# Shaping a minibinder for a peptidase S24/S26 domain protein

The target is a protein containing a peptidase S24/S26A/S26B/S26C domain. The binder is a helical miniprotein of 82 residues.

Target sequence: MTNSNESGNFQQIDPYDFIMVPMLKRLQLGINNFSRSNIAEYIKIWHPSKLLKSDVTFAYQCTNDNLSPTVQDGDIMLIHPQNHAAIGNIVLFRTPIEIAFGKVIKTKVSVGIKNKVLEWQPGKNQDLGIIGKVVSVRRTF

Starting binder: METKKEQIIKLIKYFIVMAENSSAKDKEEQKKKAKKLLKKLKKAKTKEEEEKVIEKFKELAESHKGLNPFTKQELEVILKNQ

In silico complex, binder last:
Amino acid sequence: MTNSNESGNFQQIDPYDFIMVPMLKRLQLGINNFSRSNIAEYIKIWHPSKLLKSDVTFAYQCTNDNLSPTVQDGDIMLIHPQNHAAIGNIVLFRTPIEIAFGKVIKTKVSVGIKNKVLEWQPGKNQDLGIIGKVVSVRRTF
Amino acid sequence: METKKEQIIKLIKYFIVMAENSSAKDKEEQKKKAKKLLKKLKKAKTKEEEEKVIEKFKELAESHKGLNPFTKQELEVILKNQ
């Protein structure tokens, strides 16, 4: 059996190449979502991409089936702060009444966000309200 | 205890990352302005100095409609509760 690096390159893997990402307890309107008191725990992510190495990446554990089967109850979502995403991406977003997760979709009018219990179409001069993109999901069995 | 200053520092960092990942034509200008405000806030010695930086950050977040709608609302929550 051969390694993927058959060239014989035995580069030492950095045993400290990881980040600690805060997992938030709640995501809702009317609170300071990024406060220290809203951190349930820190999770360790080994060999993170450069995108994830920013000190503002955060996580949230999915607590429902609104995004199933793509994201299931219990999955840990890693969220990168950004205000845009492509059709099909899963995003954290806000409306005037809530903060939620959903998939970016093409609508009759332009672009919206939906999950199994919510379809959000911003008004004429409103943006999508994207807070961040779910860039990976961790599932433990 | 996390202070108001610490909370706003985190929020400015989020703004910088959001601007960095923006498609806006002026994203580099936004980043520069936000980074300067971050440095000033970290060095602020009085509440008056902090409030001046915070007000300029609020103006920055408002000046780019649709780019950082979350930032203004989070800042207002921080200021209202402290």

The site includes the target's loop from L29 to R36, loop residues K53, D55, V56, Q82 and N83, and strand residues such as P81, R94, I99 and I131. Every structure and binding outcome here is computed, not measured.

Each mutant is compared with the reference, meaning the best design so far. At first that is the starting binder, which the model cannot place on the target with confidence.

## Helices 1 and 4 and their loops

Y14, in the binder's helix 1, has no known partners yet. If the reference acquires Y14E, which way does binding move? Downward, by the prediction. The mutant has no reliable placement either, so contacts cannot explain the drop.

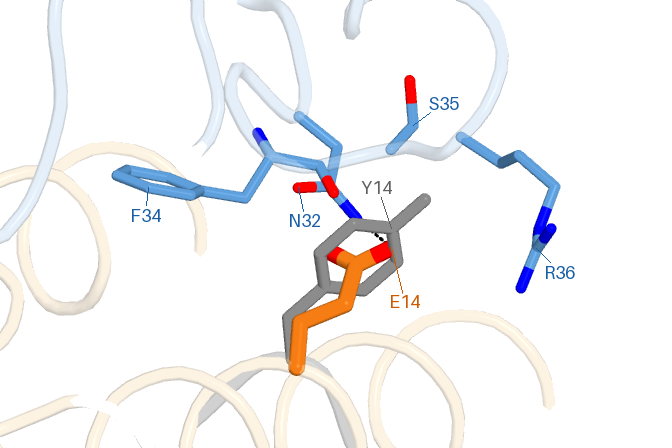
Y14E near target N32, F34, S35 and R36, with the old side chain gray, the new one orange and target residues blue. These views use one predicted model apiece and draw its polar contacts as dashes; the discussion ignores those that don't recur across predictions.

Q73 sits in the binder's helix 4, also without known partners. Does Q73S make the binder less sticky? No, it is predicted to be about equally sticky. With neither version settled on the target, this says little about the position, and the starting design stays the reference.

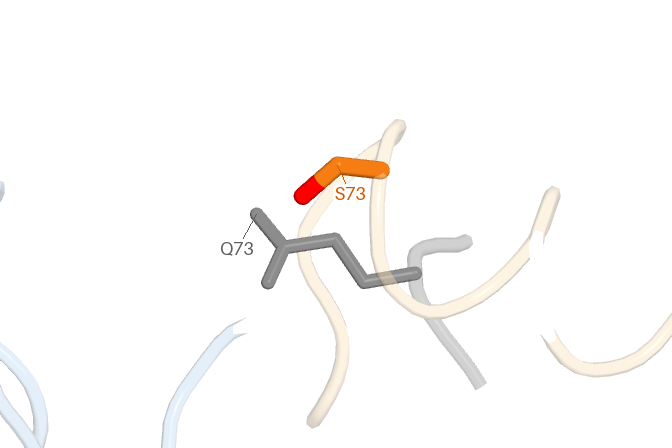
Q73S, with no target residue close enough to be drawn.

M1 is the binder's first residue and, like Y14, has no contacts we can trust. How does M1H+Y14F bind compared with the reference? More tightly, in the model, and it becomes the new reference.

A definite pose now appears. H1 grazes target R36, while F14 rests against target F34, P81 and I131. Removing tyrosine's hydroxyl plausibly suits that nonpolar patch, but the changes arrive together, so neither can claim the gain alone.

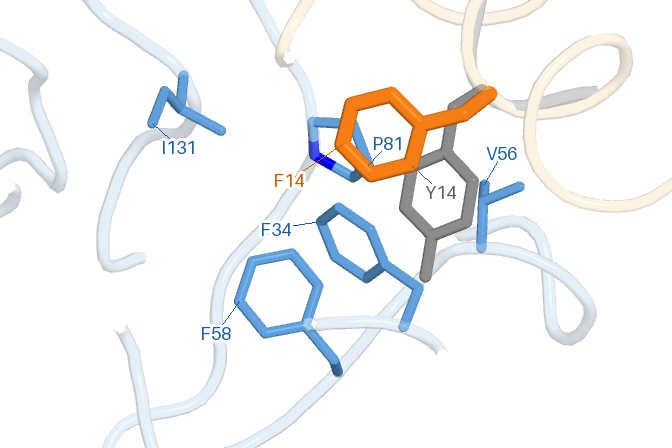
Y14F among target F34, V56, F58, P81 and I131.

Binder N21, in the loop after helix 1, lies against target Q82 and makes a backbone hydrogen bond to H84. Would ordering N21Q give a better binder? No, a predicted equivalent, so N21 stays. The longer amide leans on Q82 and H84 without that bond, and binder G66 loses its backbone bond to target N83. Neither bond seems essential.

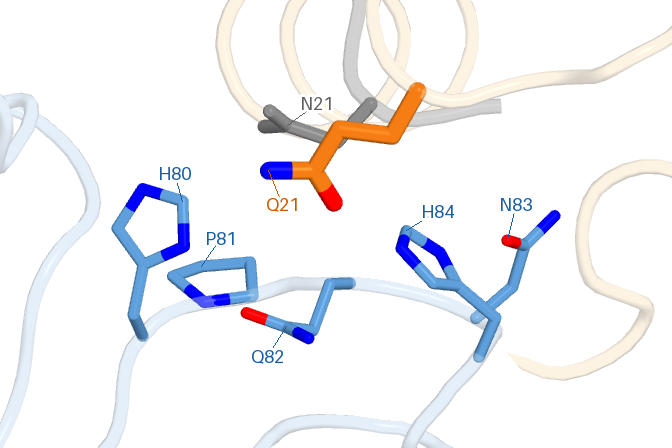
N21Q beside target P81, Q82, N83 and H84.

## The face of helix 4

Binder F70, in helix 4, has no consistent contact with the target in this reference. What happens if we go with F70K? Predicted binding gets much weaker, and the model can no longer place the binder. The old contacts don't explain this, though the ring may support the fold or cover nonpolar surface in a way a charged lysine cannot.

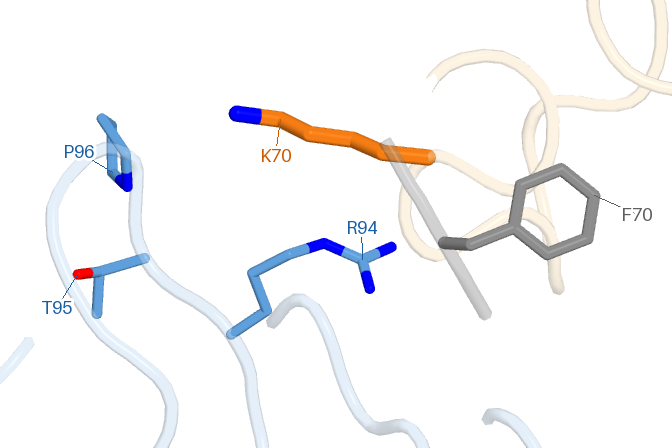
F70K near target R94, T95 and P96.

Starting again from F70, with its lack of a regular partner, does F70W bind less well? No, just as well by the prediction, and F70 is kept. Tryptophan reaches target N33, F34, I99 and I131, and the backbone bond to target N83 passes from binder G66 to L67. The position seems to accept another aromatic ring without rewarding extra size.

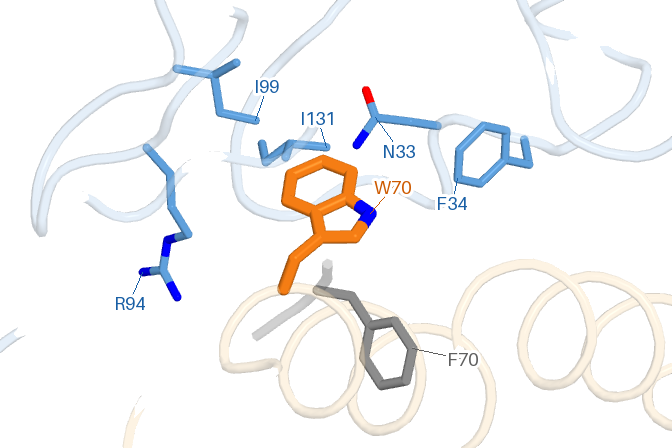
F70W with target N33, F34, R94, I99 and I131.

A turn further along, binder E74 only brushes target I31 and N33. If the reference takes on E74Y, where does binding go? Sharply downward, the model suggests, and the pose becomes uncertain. A bulky ring may not fit against this target loop, where a flexible glutamate can offer hydrogen bonds.

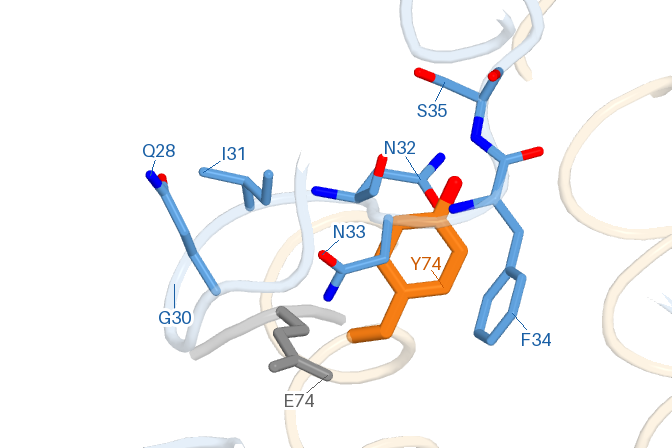
E74Y beside the target loop residues G30, I31, N32, N33 and F34.

## Along helix 1 and across to helix 4

Binder M18, in helix 1, lies across target P81, Q82 and N83. Is the M18V mutant less sticky? No, its computed binding is about the same, and it is set aside. Valine keeps P81 and N83 but misses Q82. Binder V17 also loses target K53, while L67 gains a backbone bond to N83. Methionine's extra reach apparently adds little.

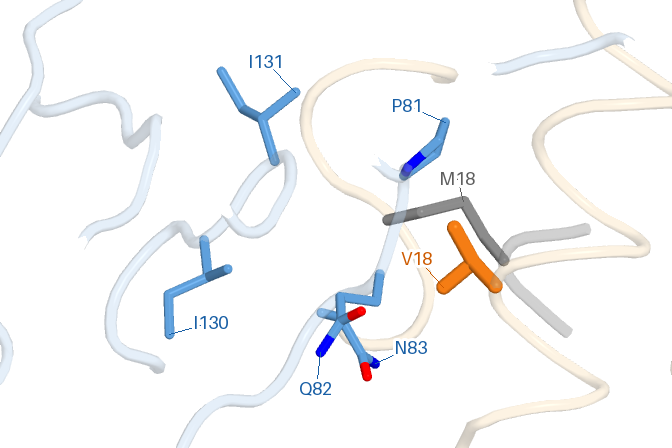
M18V facing target P81, Q82, N83, I130 and I131.

Near the start of the chain, binder E2 rests on target R36. How does E2D compare with the reference? It is predicted to bind more weakly, so E2 remains. Aspartate still touches R36 and even forms a salt bridge with it, but binder V17 loses target K53. The shorter side chain may tug helix 1 out of position, and a new salt bridge need not be a net gain.

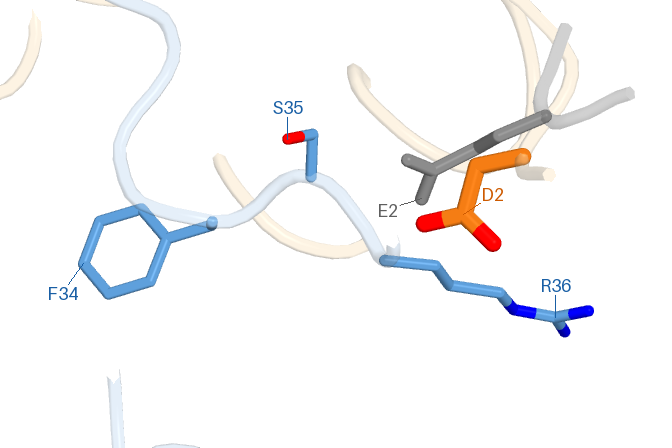
E2D next to target F34, S35 and R36.

Back in helix 4, F70 still lacks a lasting target contact. Would ordering F70G give a better binder? No, a much worse one in the prediction, with no dependable pose. Glycine removes the side chain and tends to destabilize helices. Together with the lysine and tryptophan results, this suggests the position needs a large hydrophobic group.

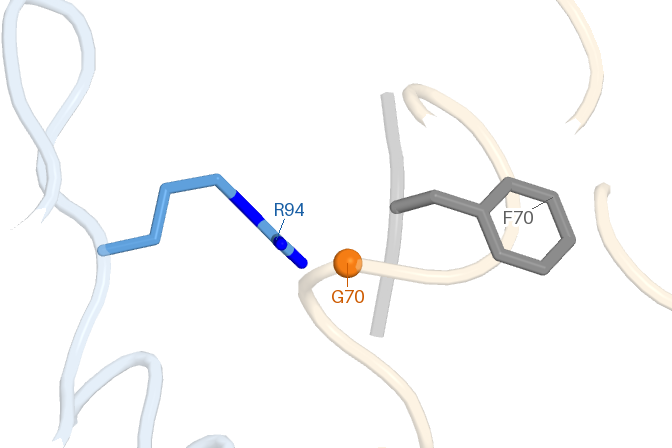
F70G near target R94.

Binder F14 sits against target F34, P81 and I131. What does F14D do to binding? The model has it falling steeply and finds no convincing placement. Aspartate would replace a ring with a small charged group in a greasy patch, where shedding water is costly. That also fits the earlier decline with glutamate.

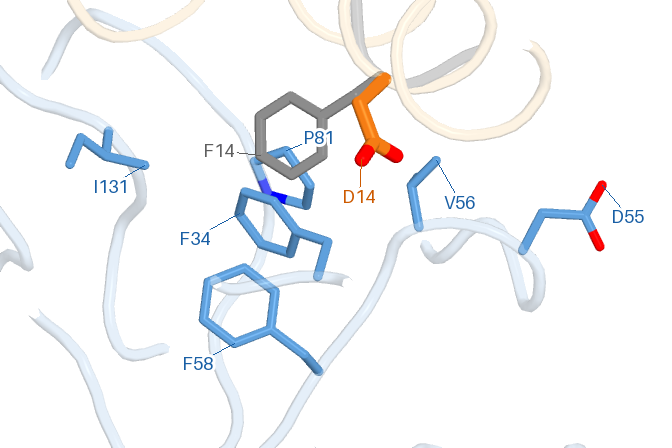
F14D among target F34, V56, F58, P81 and I131.

Binder L67, in the loop before helix 4, just reaches target N83, and E74 lightly touches I31 and N33. Does L67E+E74D bind less well than the reference? Yes, far less well as modelled, and the pose is no longer trustworthy. Trading a hydrophobic residue for a charge could unsettle the loop, or aspartate could be too short at 74. The pair does not separate these possibilities.

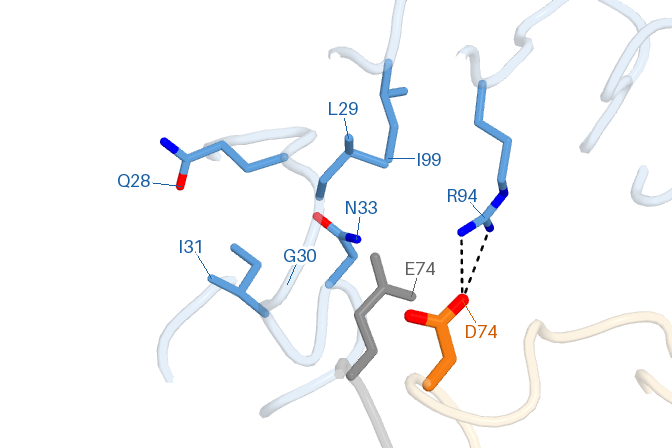
E74D near target L29, G30, I31, N33, R94 and I99.

Return to F14 and its partners, target F34, P81 and I131. With F14H, which way does binding move? Far downward, most likely, as the model cannot settle on a pose. Histidine keeps a flat ring, but a smaller and more polar one. The patch appears to want hydrophobic character as well as aromatic shape.

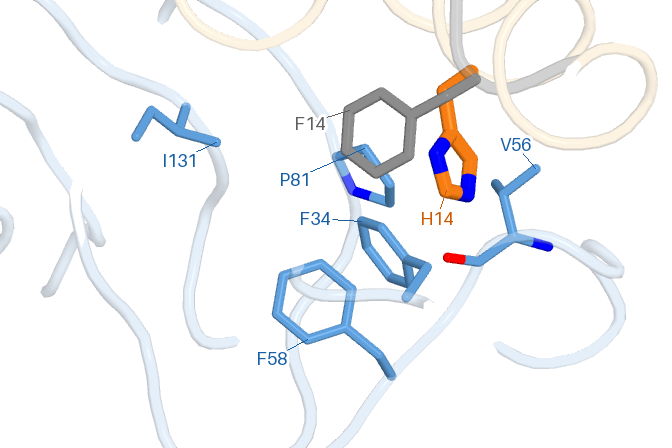
F14H with target F34, V56, F58, P81 and I131.

## Opposite R94 and the surface around P81

Binder P69, at the start of helix 4, makes a backbone hydrogen bond to target R94. Does P69N leave the binder less sticky? No, it is predicted to be stickier, and this mutant takes over as the reference.

N69 only skims R94, and binder G66 loses its bond to target N83, so the contacts don't account for the gain. Freeing the backbone from proline's ring may let helix 4 sit more comfortably.

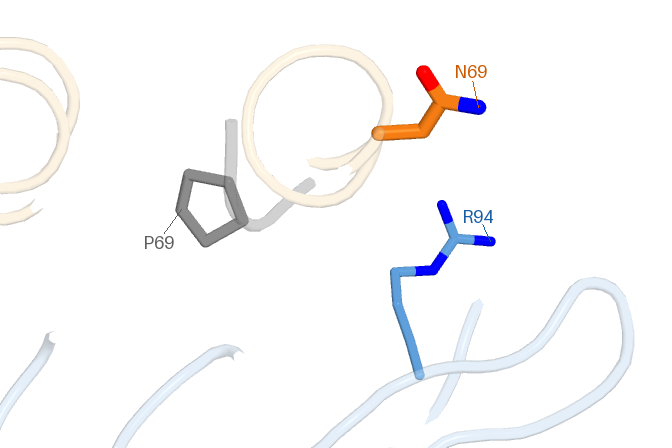
P69N beside target R94.

In this reference, M18 still covers target P81, Q82 and N83. How does M18H bind by comparison? Much more tightly, the model predicts, and the change is carried forward.

Histidine keeps those partners, adds target I131, and hydrogen bonds to the backbone of I130 and I131. Binder F14 regains contact with I131, while N21 lets go of target Q82 and H84. The likely advantage is a ring that both packs and satisfies backbone polar groups, which the side chains of methionine and valine cannot readily do.

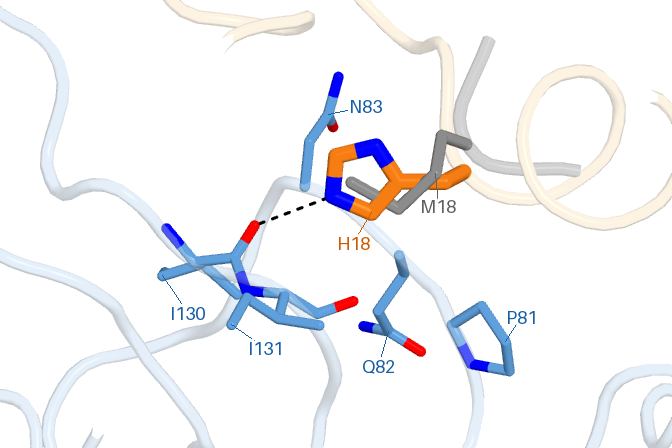
M18H against target P81, Q82, N83, I130 and I131.

Binder K65, in the loop leading to helix 4, makes glancing contact with target D127. Would ordering K65P improve on the reference? No, it is expected to bind far worse. Proline has no stable target contact, although H18 gains a bond to target Q82's backbone and N21 recovers Q82 and H84. Those gains don't explain a loss. Proline may distort the loop, or the positive charge near D127 may be missed.

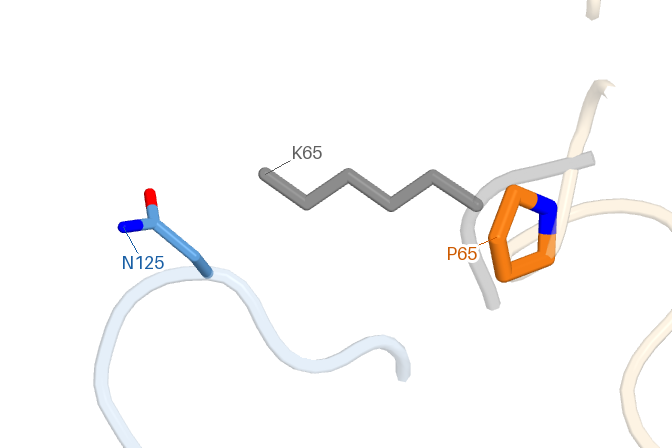
K65P near target N125.

Binder V17, in helix 1, nestles against target K53, V56 and P81. What happens with V17W? Computed binding weakens greatly, and the binder's position becomes unclear. Tryptophan is probably too large for the space valine fills and pushes the helix away.

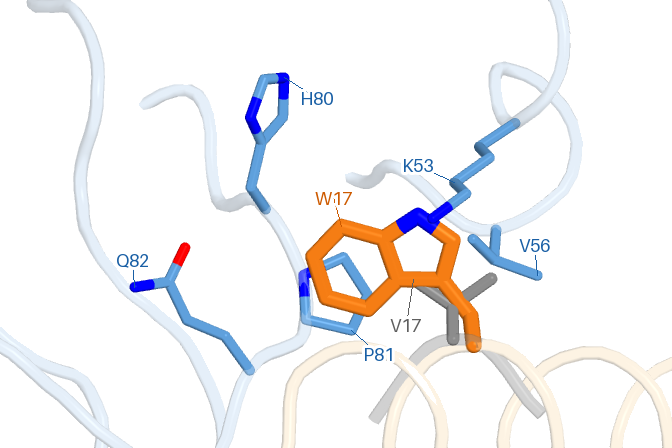
V17W with target K53, V56, H80, P81 and Q82.

Binder H18 packs along target P81 to N83 and I131 and bonds to the backbone of I130 and I131, while Q73 now hydrogen bonds to target R94. Does H18L+Q73E bind less well? Yes, the predicted loss is large, and no reliable pose remains. Leucine cannot make histidine's hydrogen bonds, which is one plausible cause. Glutamate might have suited R94, but its own effect cannot be read from the pair.

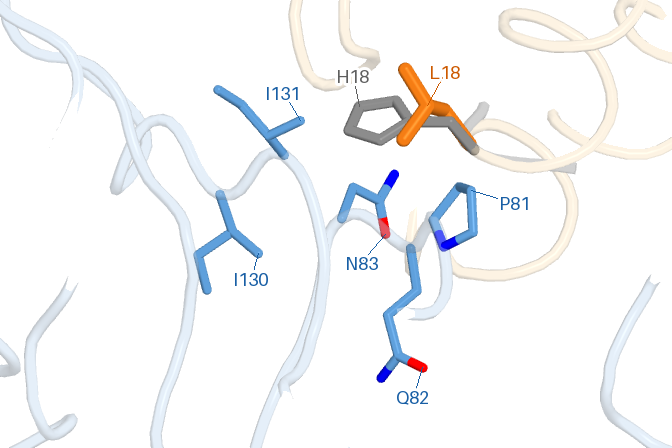
H18L facing target P81, Q82, N83, I130 and I131.

Binder K13, in helix 1, forms a salt bridge with target D55. If the reference acquires K13E, where does binding head? Steeply downward, according to the model, which loses confidence in the pose. Reversing the charge probably turns attraction to D55 into repulsion.

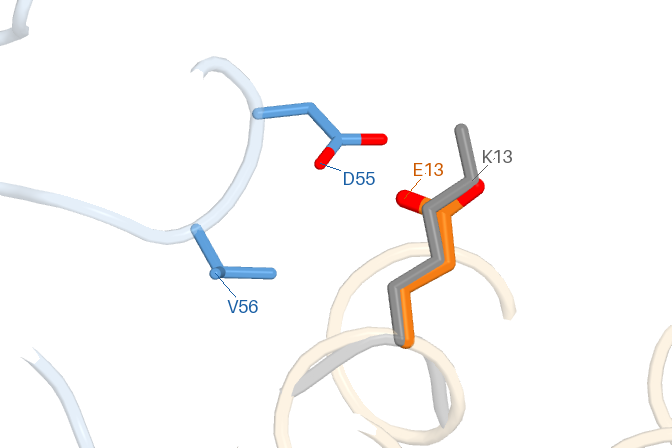
K13E next to target D55 and V56.

## The whole interface

The best design is M1H+Y14F+M18H+P69N. It is predicted to bind far better than the start, with a confidently modelled interface.

Final binder: HETKKEQIIKLIKFFIVHAENSSAKDKEEQKKKAKKLLKKLKKAKTKEEEEKVIEKFKELAESHKGLNNFTKQELEVILKNQ

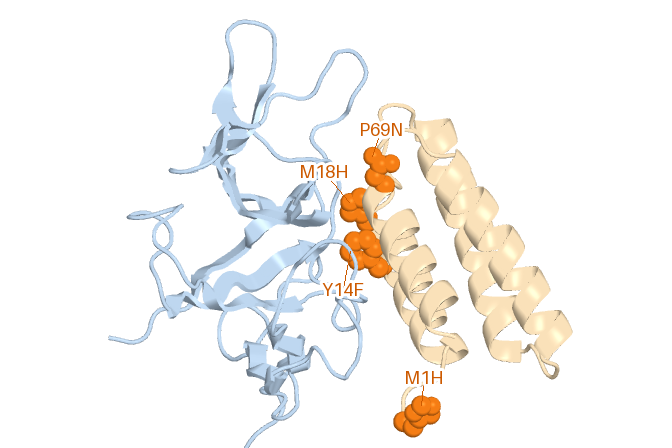
The final complex, with the target pale blue, the binder pale orange and side chains that differ from the start as orange spheres.

The predictions favor a hydrophobic center with well-matched polar groups around it. On helix 1, that means phenylalanine at 14 against target F34, P81 and I131, a compact residue like valine at 17, and histidine at 18 to bond with the backbone of target I130 and I131. On helix 4, they favor a large aromatic at 70, where the final phenylalanine meets target F34, I99 and I131, and asparagine over proline at 69.

Around the center, they favor a positive charge at 13 for target D55, glutamate at 74 for hydrogen bonds to target N33, and glutamate over aspartate at 2, beside target R36. The final model has further contacts that were never varied: binder E6 pairs with target R36, Q7 bonds to N32, K10 bonds to the backbone of F34, and V77 and I78 cover the target loop around N32.

The changes to avoid, as far as the predictions go, are polar or charged residues at 14, lysine or glycine at 70, large rings at 17 or 74, a negative charge at 13 and proline at 65.